The target is a bacteriophage protein from Burkholderia.

Target sequence: MIDVFQTIGSRAFSAHLAKDGMVTLMEQRHEVDRVTLATAYAALVEASEQEADLRDATVEGMMRALIQGYARSH

Starting nanobody, numbered sequentially along the chain: QVQLVESGGGLVQAGASLRLSCAASGSTFDDDYVVMGWYRQAPGKQRELVAAIFLENGRINYADSVKGRFTISRDRAKNMVYLQMNSLKPEDTAVYYCNFIEPDIYTLYPSWGQGTQVTVSS

A model of the two together, with the target as the first chain:
């Protein structure tokens, strides 16, 4: 399992990648979304501005992009 | 390093079908966390997900715009992924890219093909 934590302003987030390929998004201690790994990666790809971002992508970077996308829309 | 080769693109009329193929080589294809799929990019637009498959359990994702028209499938023995595209529309015109990720705890290890052009005329 891979876990990423990020604070945006006063809002505390985490994202958790399970072995079954599901990513669970938490705000504080509450689940706020659950997406497939494919969906999480697609969000990174669609947000990428440069080809280099697609080649050098990390699991942490992908999960931070997911958190940031959620925070912008909610 | 995983190498991806797409094929099957072309010019067709609206309502036609095409089948894209992607051959993958150069990996052990250990199924842990592996995702293969198809993205597309039209001129001046962002690259967007079309369909993906999580190889460990066969879970599939489709973009809403292609649900019911496109089908992703795989041949595990040949390390091939296919995209059957039915009822094609001009809006489906794009370069289609095969994608492969094989994450570990730090790195996604993405691979991209060179793309295959699909053009749908009205």
């Amino acid at each position: 399992m891979i876990d990423v934590f990020q604070t945006i302003g006063s809002r505390a987030f985490s994202a958790h990648l399970a072995k079954d390929g599901m990513v669970t998004l938490m705000e504080q201690r509450h689940e706020v979304d659950r997406v497939t790994l494919a969906t999480a990666y697609a969000a990174l790809v669609e947000a990428s501005e440069q080809e280099a971002d697609l080649r050098d992508a990390t699991v942490e970077g992908m999960m931070r992009a997911l958190i940031q996308g959620y925070a912008r829309s909610h | 390093q995983v190498q991806l080769v797409e094929s099957g693109g072309g010019l067709v009329q609206a309502g036609a079908s095409l089948r894209l193929s992607c051959a993958a080589s150069g990996s052990t294809f250990d199924d842990d966390y592996v995702v293969m799929g198809w993205y597309r990019q039209a001129p001046g637009k962002q690259r967007e997900l079309v369909a993906a498959i999580f190889l460990e359990n066969g879970r599939i994702n489709y973009a809403d715009s292609v649900k019911g028209r496109f089908t992703i499938s795989r041949d595990r023995a040949k390390n091939m992924v296919y995209l059957q595209m039915n009822s094609l529309k001009p809006e489906d015109t794009a370069v289609y890219y095969c994608n492969f990720i094989e994450p570990d705890i730090y790195t996604l290890y993405p691979s991209w093909g060179q793309g295959t052009q699909v053009t749908v005329s009205s």

All structures and outcomes described here came from computation, and none was measured in an experiment.

The first step made two replacements in the nanobody's CDR3 loop, Asp104Glu and Tyr106Arg. Asp104 had grazed the target's Val59, while Tyr106 had formed a backbone-to-backbone hydrogen bond with it. The variant was predicted to bind much more weakly, with no reliable placement on the target. Arginine can make the same backbone bond, so the cause may have lain in putting long, charged side chains near a hydrophobic residue.

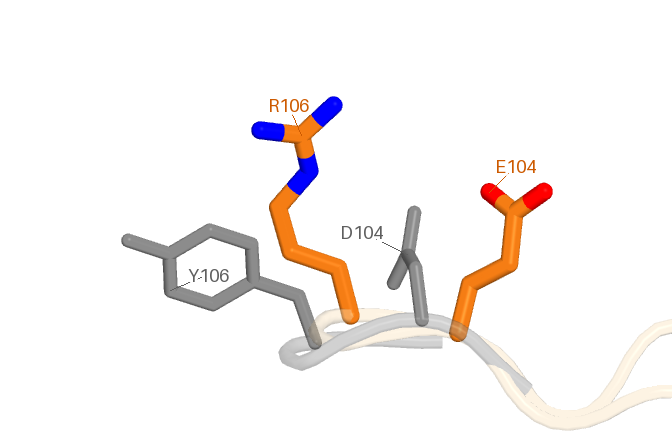
Tyr106Arg and Asp104Glu, with no target residue near enough to draw; in the close-ups, old side chains are gray, new ones orange and target residues blue. Throughout, dashed lines are the polar contacts of just the one model drawn; the text counts only contacts that most of the models share.

The next step combined Asn99Ile and Tyr106Phe in CDR3. Asn99 had brushed the target's Tyr41, and Tyr106 had its backbone bond to Val59. The pair was predicted to diminish binding sharply, leaving the binding mode uncertain. Phenylalanine lacks only tyrosine's hydroxyl, and the contacts did not explain so large a loss.

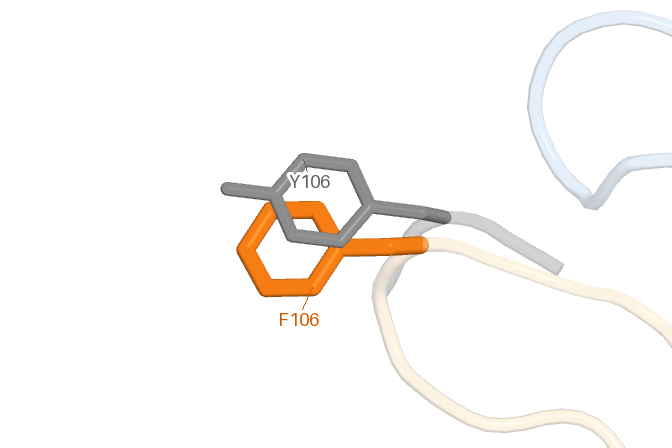
Tyr106Phe, with no target residue close enough to show.

Arg59Glu in CDR2 came with Leu108Ile in CDR3. The nanobody's Arg59 had hydrogen-bonded to the backbone of the target's Asp20 and rested against Met22 and Thr36. Leu108 had nestled among the target's Tyr41, Ala57, Thr58, Val59 and Met62, its backbone bonded to Ala57. Predicted binding was far weaker, and no dependable complex emerged. A negative charge near Asp20 was a plausible cause, though the leucine replacement might also have contributed.

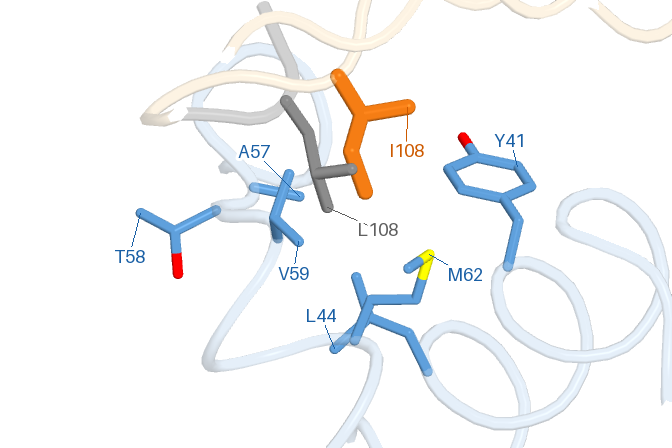
Leu108Ile among the target's Tyr41, Ala57, Thr58, Val59 and Met62.

Asn57Arg and Arg59Ile both altered CDR2, where Asn57 had skimmed the target's Asp20 and Arg59 had bonded to its backbone. This version was predicted to bind much more weakly and could not be placed with confidence. Isoleucine's side chain cannot donate a hydrogen bond, and an arginine two positions away apparently did not compensate.

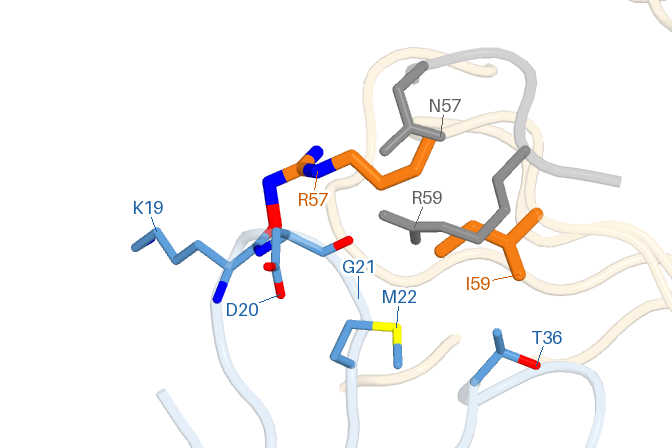
Arg59Ile and Asn57Arg near the target's Asp20, Met22 and Thr36.

Pro103Asn and Pro110Gly exchanged the prolines of CDR3, which had lain against the target's Leu37 and Arg55, respectively. The change was predicted to diminish binding greatly, and the pose became unreliable. Proline restricts the backbone, so losing both may have loosened the loop, besides removing nonpolar contact surface.

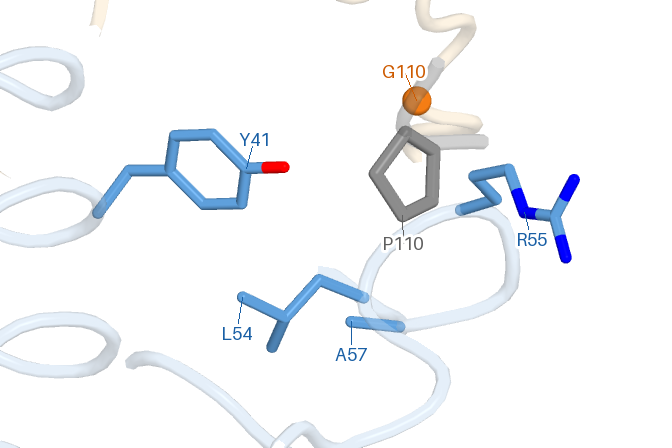
Pro110Gly beside the target's Tyr41, Leu54, Arg55 and Ala57.

Tyr106Trp and Leu108Asn changed the CDR3 residues whose backbones had bonded to the target's Val59 and Ala57. The result was predicted to bind far more weakly, without a credible docked structure. Asparagine is close to leucine in size but polar, probably a poor match for the pocket lined by the target's Tyr41, Val59 and Met62. Tryptophan's share of the loss was unknown.

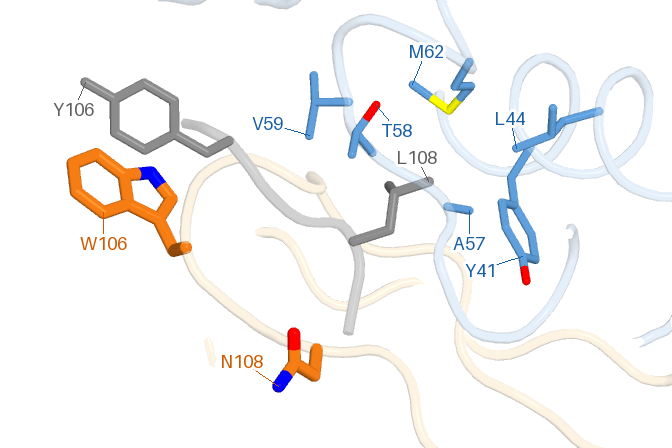
Leu108Asn and Tyr106Trp, overlaid on the earlier pose near the target's Tyr41, Val59 and Met62.

Glu56Gly in CDR2 was then paired with Leu108Ile. Glu56 had made no lasting contact with the target, whereas Leu108 had filled that pocket. This design was predicted to bind more tightly and became the best design so far. Ile108 kept leucine's contacts, Gly56 made no steady ones, and the nanobody's Ile105 slipped away from the target's Ile2. The contacts did not explain the gain, though glycine may have eased the turn in CDR2. With isoleucine tolerated here, Arg59Glu became the likelier cause of the earlier loss.

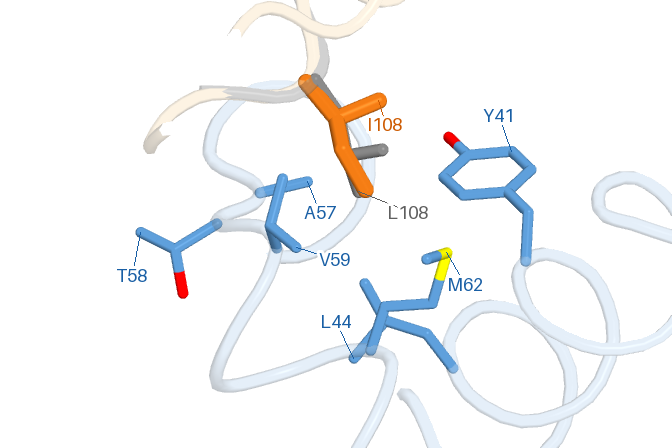
Leu108Ile surrounded by the target's Tyr41, Ala57, Thr58, Val59 and Met62.

On that new background came Tyr33Thr in CDR1 and Arg59Gly. Tyr33 had leaned on the target's Leu17 and Lys19 and hydrogen-bonded to the backbones of Ala18 and Lys19, while Arg59 had reached Asp20, Met22 and Thr36. The replacements were predicted to diminish binding severely, and no trustworthy pose remained. Both shorter residues probably fell short of this face of the target.

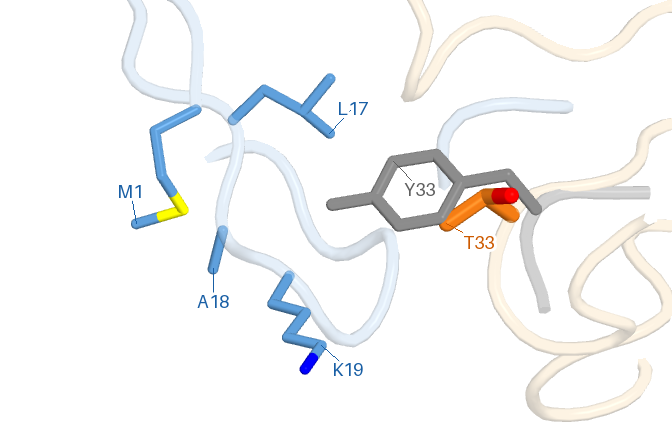
Tyr33Thr near the target's Leu17, Ala18 and Lys19.

Another step joined Arg59Gly to Ile108Tyr, changing the arginine beside the target's Asp20 and the isoleucine in the pocket by Tyr41. The nanobody was predicted to bind much more weakly, its position unresolved. Glycine offered no side chain for contact, and tyrosine may have been too bulky for the pocket.

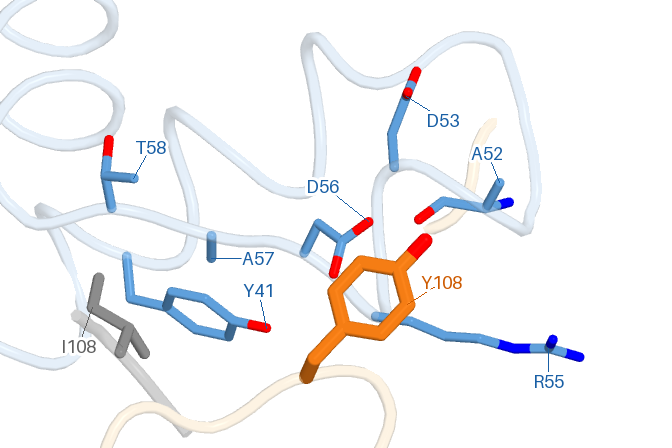
Ile108Tyr, overlaid on the earlier pose near the target's Tyr41, Arg55, Ala57 and Thr58.

Tyr33Glu and Tyr106Ile replaced the tyrosines that had met the target at Leu17 to Lys19 and at Val59. Computed binding fell steeply, with no convincing arrangement of the complex. Glutamate might have seemed a partner for Lys19, but it has neither tyrosine's ring nor its hydrogen-bond donor. Either lost tyrosine could have been responsible.

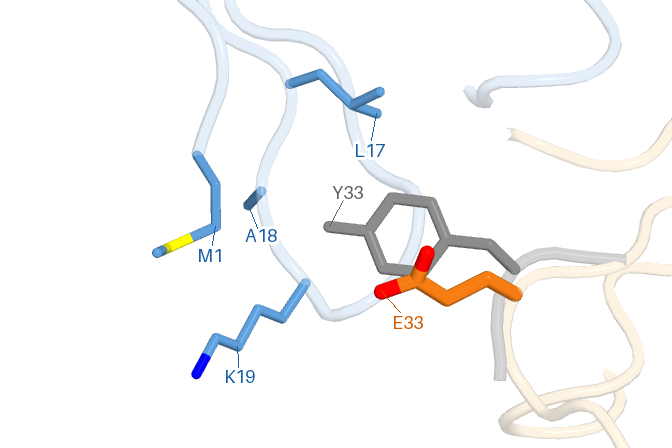
Tyr33Glu, overlaid on the earlier pose near the target's Leu17, Ala18 and Lys19.

Pro103Ile and Ile105Asp followed in CDR3. Pro103 had sat against the target's Leu37, and Ile105 had only glanced off Ile2 and Val59. Together they were predicted to boost binding, and both were carried forward. Ile103 touched Val59 as well as Leu37, while Asp105 stayed at the margin. Elsewhere, the nanobody gained contacts with the target's Leu37 and Ala38 and lost some with Tyr41 and Val45. Better hydrophobic coverage at 103 and a polar residue at the rim could each have helped.

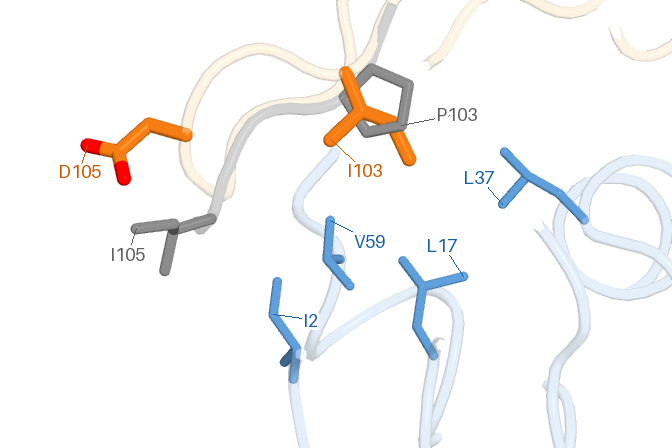
Pro103Ile and Ile105Asp beside the target's Ile2, Leu17, Leu37 and Val59.

The next step brought Phe54Leu and Arg59Lys in CDR2, plus Asp105Ser. Phe54 had covered the target's Asp20, Gly21 and Leu37. Arg59 by then formed a salt bridge with Asp20 and touched Met22, and Asp105 had grazed Ile2. The trio was predicted to bind more weakly than the best design so far. Leu54 met Gly21 and Thr36, Ser105 remained peripheral, and Lys59 kept Met22 but lost the salt bridge. Positive charge alone may not have reproduced arginine's reach and hydrogen bonding.

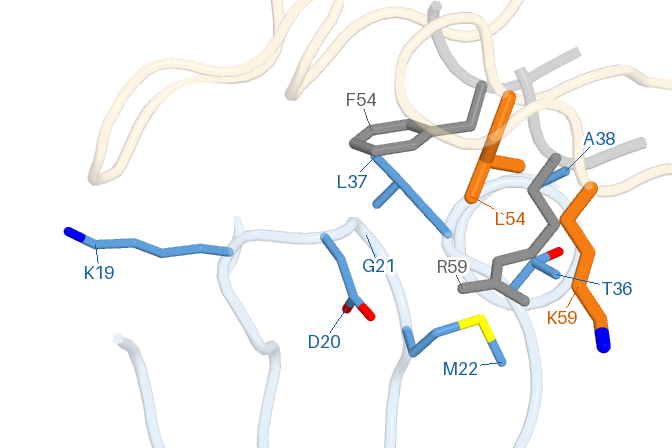
Phe54Leu and Arg59Lys near the target's Asp20, Gly21, Met22, Thr36 and Leu37.

Asn57Ile and Thr107Ile each introduced isoleucine. Asn57 had now been hydrogen-bonding to the backbone of the target's Asp20, and Thr107 had brushed Ala57. The pair was predicted to diminish binding. Both new residues made only glancing contacts, and the nanobody's Tyr33 lost its bonds to Ala18 and Lys19 along with its packing against Lys19. The added hydrophobic surface seemed to gain little while unsettling a neighboring loop.

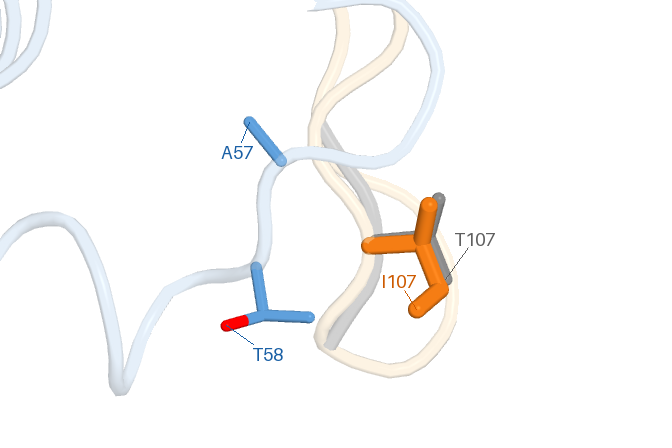
Thr107Ile next to the target's Ala57 and Thr58.

Val35Thr in CDR1 accompanied Ile101Met and Ile108Ser in CDR3. Val35 had pressed against the target's Leu37 and Ala38, Ile101 against Tyr41, and Ile108 into its pocket. The variant was predicted to bind far more weakly and had no well-defined pose. Hydroxyl groups at 35 and 108 probably suited these oily surfaces poorly, and serine would have left the pocket underfilled.

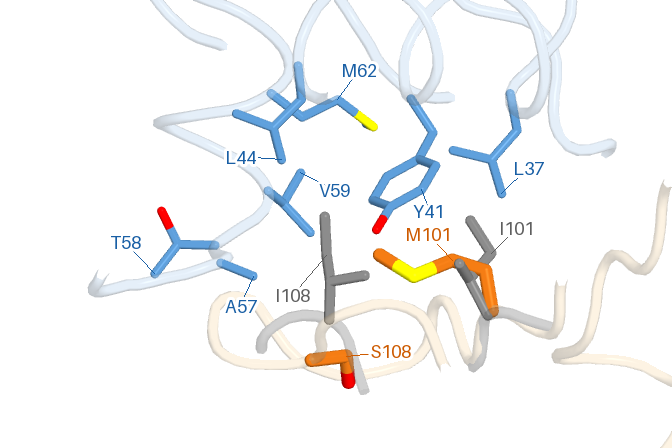
Ile108Ser and Ile101Met, overlaid on the earlier pose near the target's Leu37, Tyr41, Val59 and Met62.

Ile101Thr and Ile108Trp changed two isoleucines that had both touched the target's Tyr41. They were predicted to diminish binding drastically, leaving the docking in doubt. Tryptophan may have overfilled the pocket, while threonine offered less nonpolar surface to the tyrosine ring.

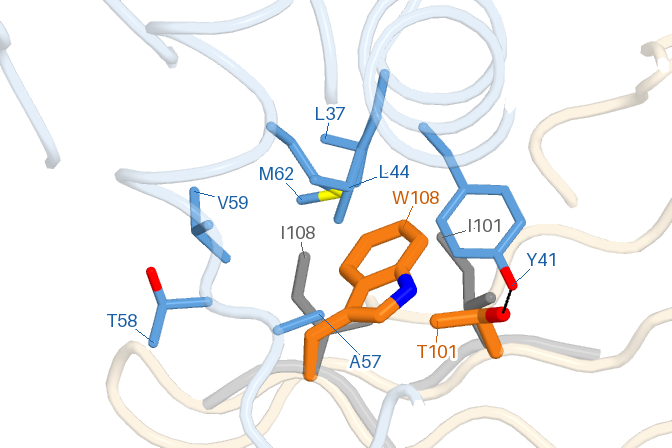
Ile108Trp and Ile101Thr near the target's Leu37, Tyr41, Val59 and Met62.

Tyr33Phe, Arg59Lys and Ile108Glu were tried together. The old residues had supplied hydrogen bonds to the target's Ala18 and Lys19, the salt bridge to Asp20, and the filling of the pocket. Predicted binding was much weaker, with no secure placement. Burying a charge at 108 was probably costly, and phenylalanine lacked the hydroxyl to bond to the target's backbone.

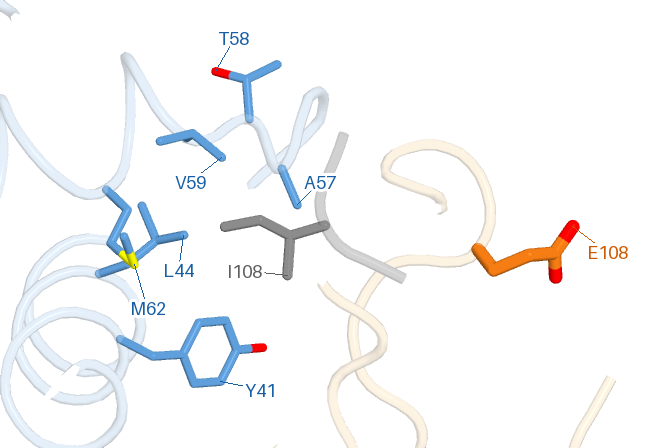
Ile108Glu, overlaid on the earlier pose among the target's Tyr41, Ala57, Val59 and Met62.

Arg59Ser and Asp105Asn replaced the salt-bridge partner of the target's Asp20 and a residue that had skimmed Ile2. This version was predicted to bind more weakly. Ser59 made no steady contact, and Asn105 stayed on the fringe. The nanobody's Asn57 and Asn61 also lost their hydrogen bonds to the target's Asp20 and Thr36, suggesting that arginine had helped hold its neighbors in place.

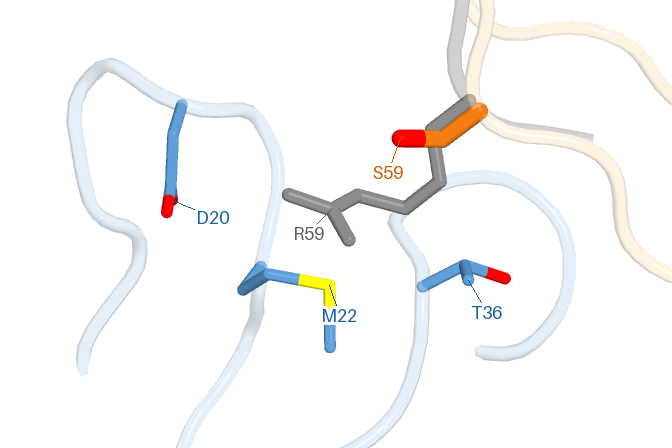
Arg59Ser near the target's Asp20, Met22 and Thr36.

Phe54Leu returned alongside Asn57Ser and Ile101Phe. Phe54 had touched the target's Asp20, Gly21 and Leu37, Asn57 had bonded to Asp20's backbone, and Ile101 had met Tyr41. The combination was predicted to boost binding and was kept. Phe101 spanned Leu37 and Tyr41, Leu54 retained only Gly21, and Ser57 had no lasting contact. The nanobody's Asp32 reached Asp20, while Tyr33 lost its bond to Lys19. The new ring may have taken over coverage of Leu37, although no replacement was tested alone.

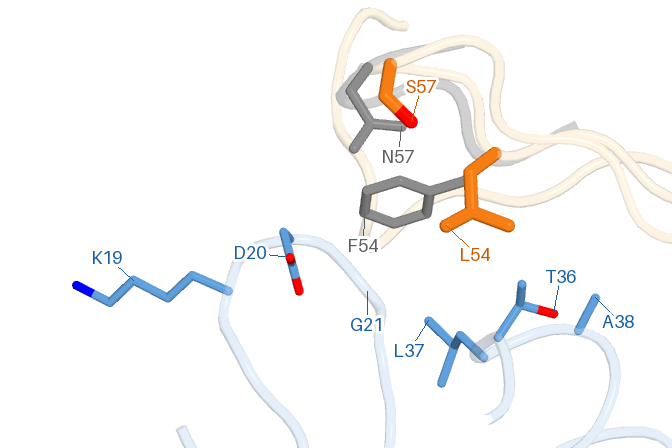
Phe54Leu and Asn57Ser near the target's Asp20, Gly21, Thr36 and Leu37.

That design was the best overall, carrying Phe54Leu, Glu56Gly, Asn57Ser, Ile101Phe, Pro103Ile, Ile105Asp and Leu108Ile. It was predicted to bind much more tightly than the starting nanobody, with a confidently modelled interface.

Final sequence: QVQLVESGGGLVQAGASLRLSCAASGSTFDDDYVVMGWYRQAPGKQRELVAAILLGSGRINYADSVKGRFTISRDRAKNMVYLQMNSLKPEDTAVYYCNFFEIDDYTIYPSWGQGTQVTVSS

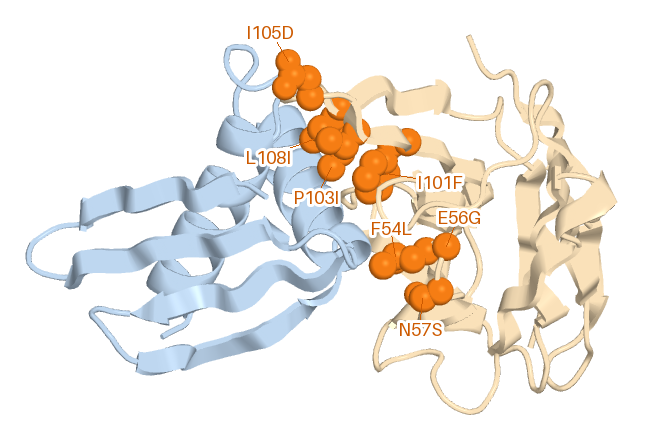
The final complex, with the target pale blue, the nanobody pale orange and the side chains that differ from the start as orange spheres.

The predictions favored a hydrophobic center on this target. Nanobody position 108 suited a medium aliphatic side chain, isoleucine or leucine, in the pocket by the target's Tyr41, Val59 and Met62. Phe101, Ile103 and Val35 covered the target's Leu37 and its neighbors, while framework residues Tyr39, Leu49 and Trp112 lay along the helix from Ala38 to Val45.

Around that center, the predictions favored keeping the nanobody's Tyr33 against the target's Leu17 to Lys19, Arg59 near Asp20, Met22 and Thr36, and Tyr106 with its backbone bonded to Val59. Every variant that changed one of them fared worse, though always alongside other replacements. Rim positions 57 and 105 accepted small polar residues. The predictions argued against polar, charged or large aromatic side chains at 108, and against giving up arginine at 59, even for lysine.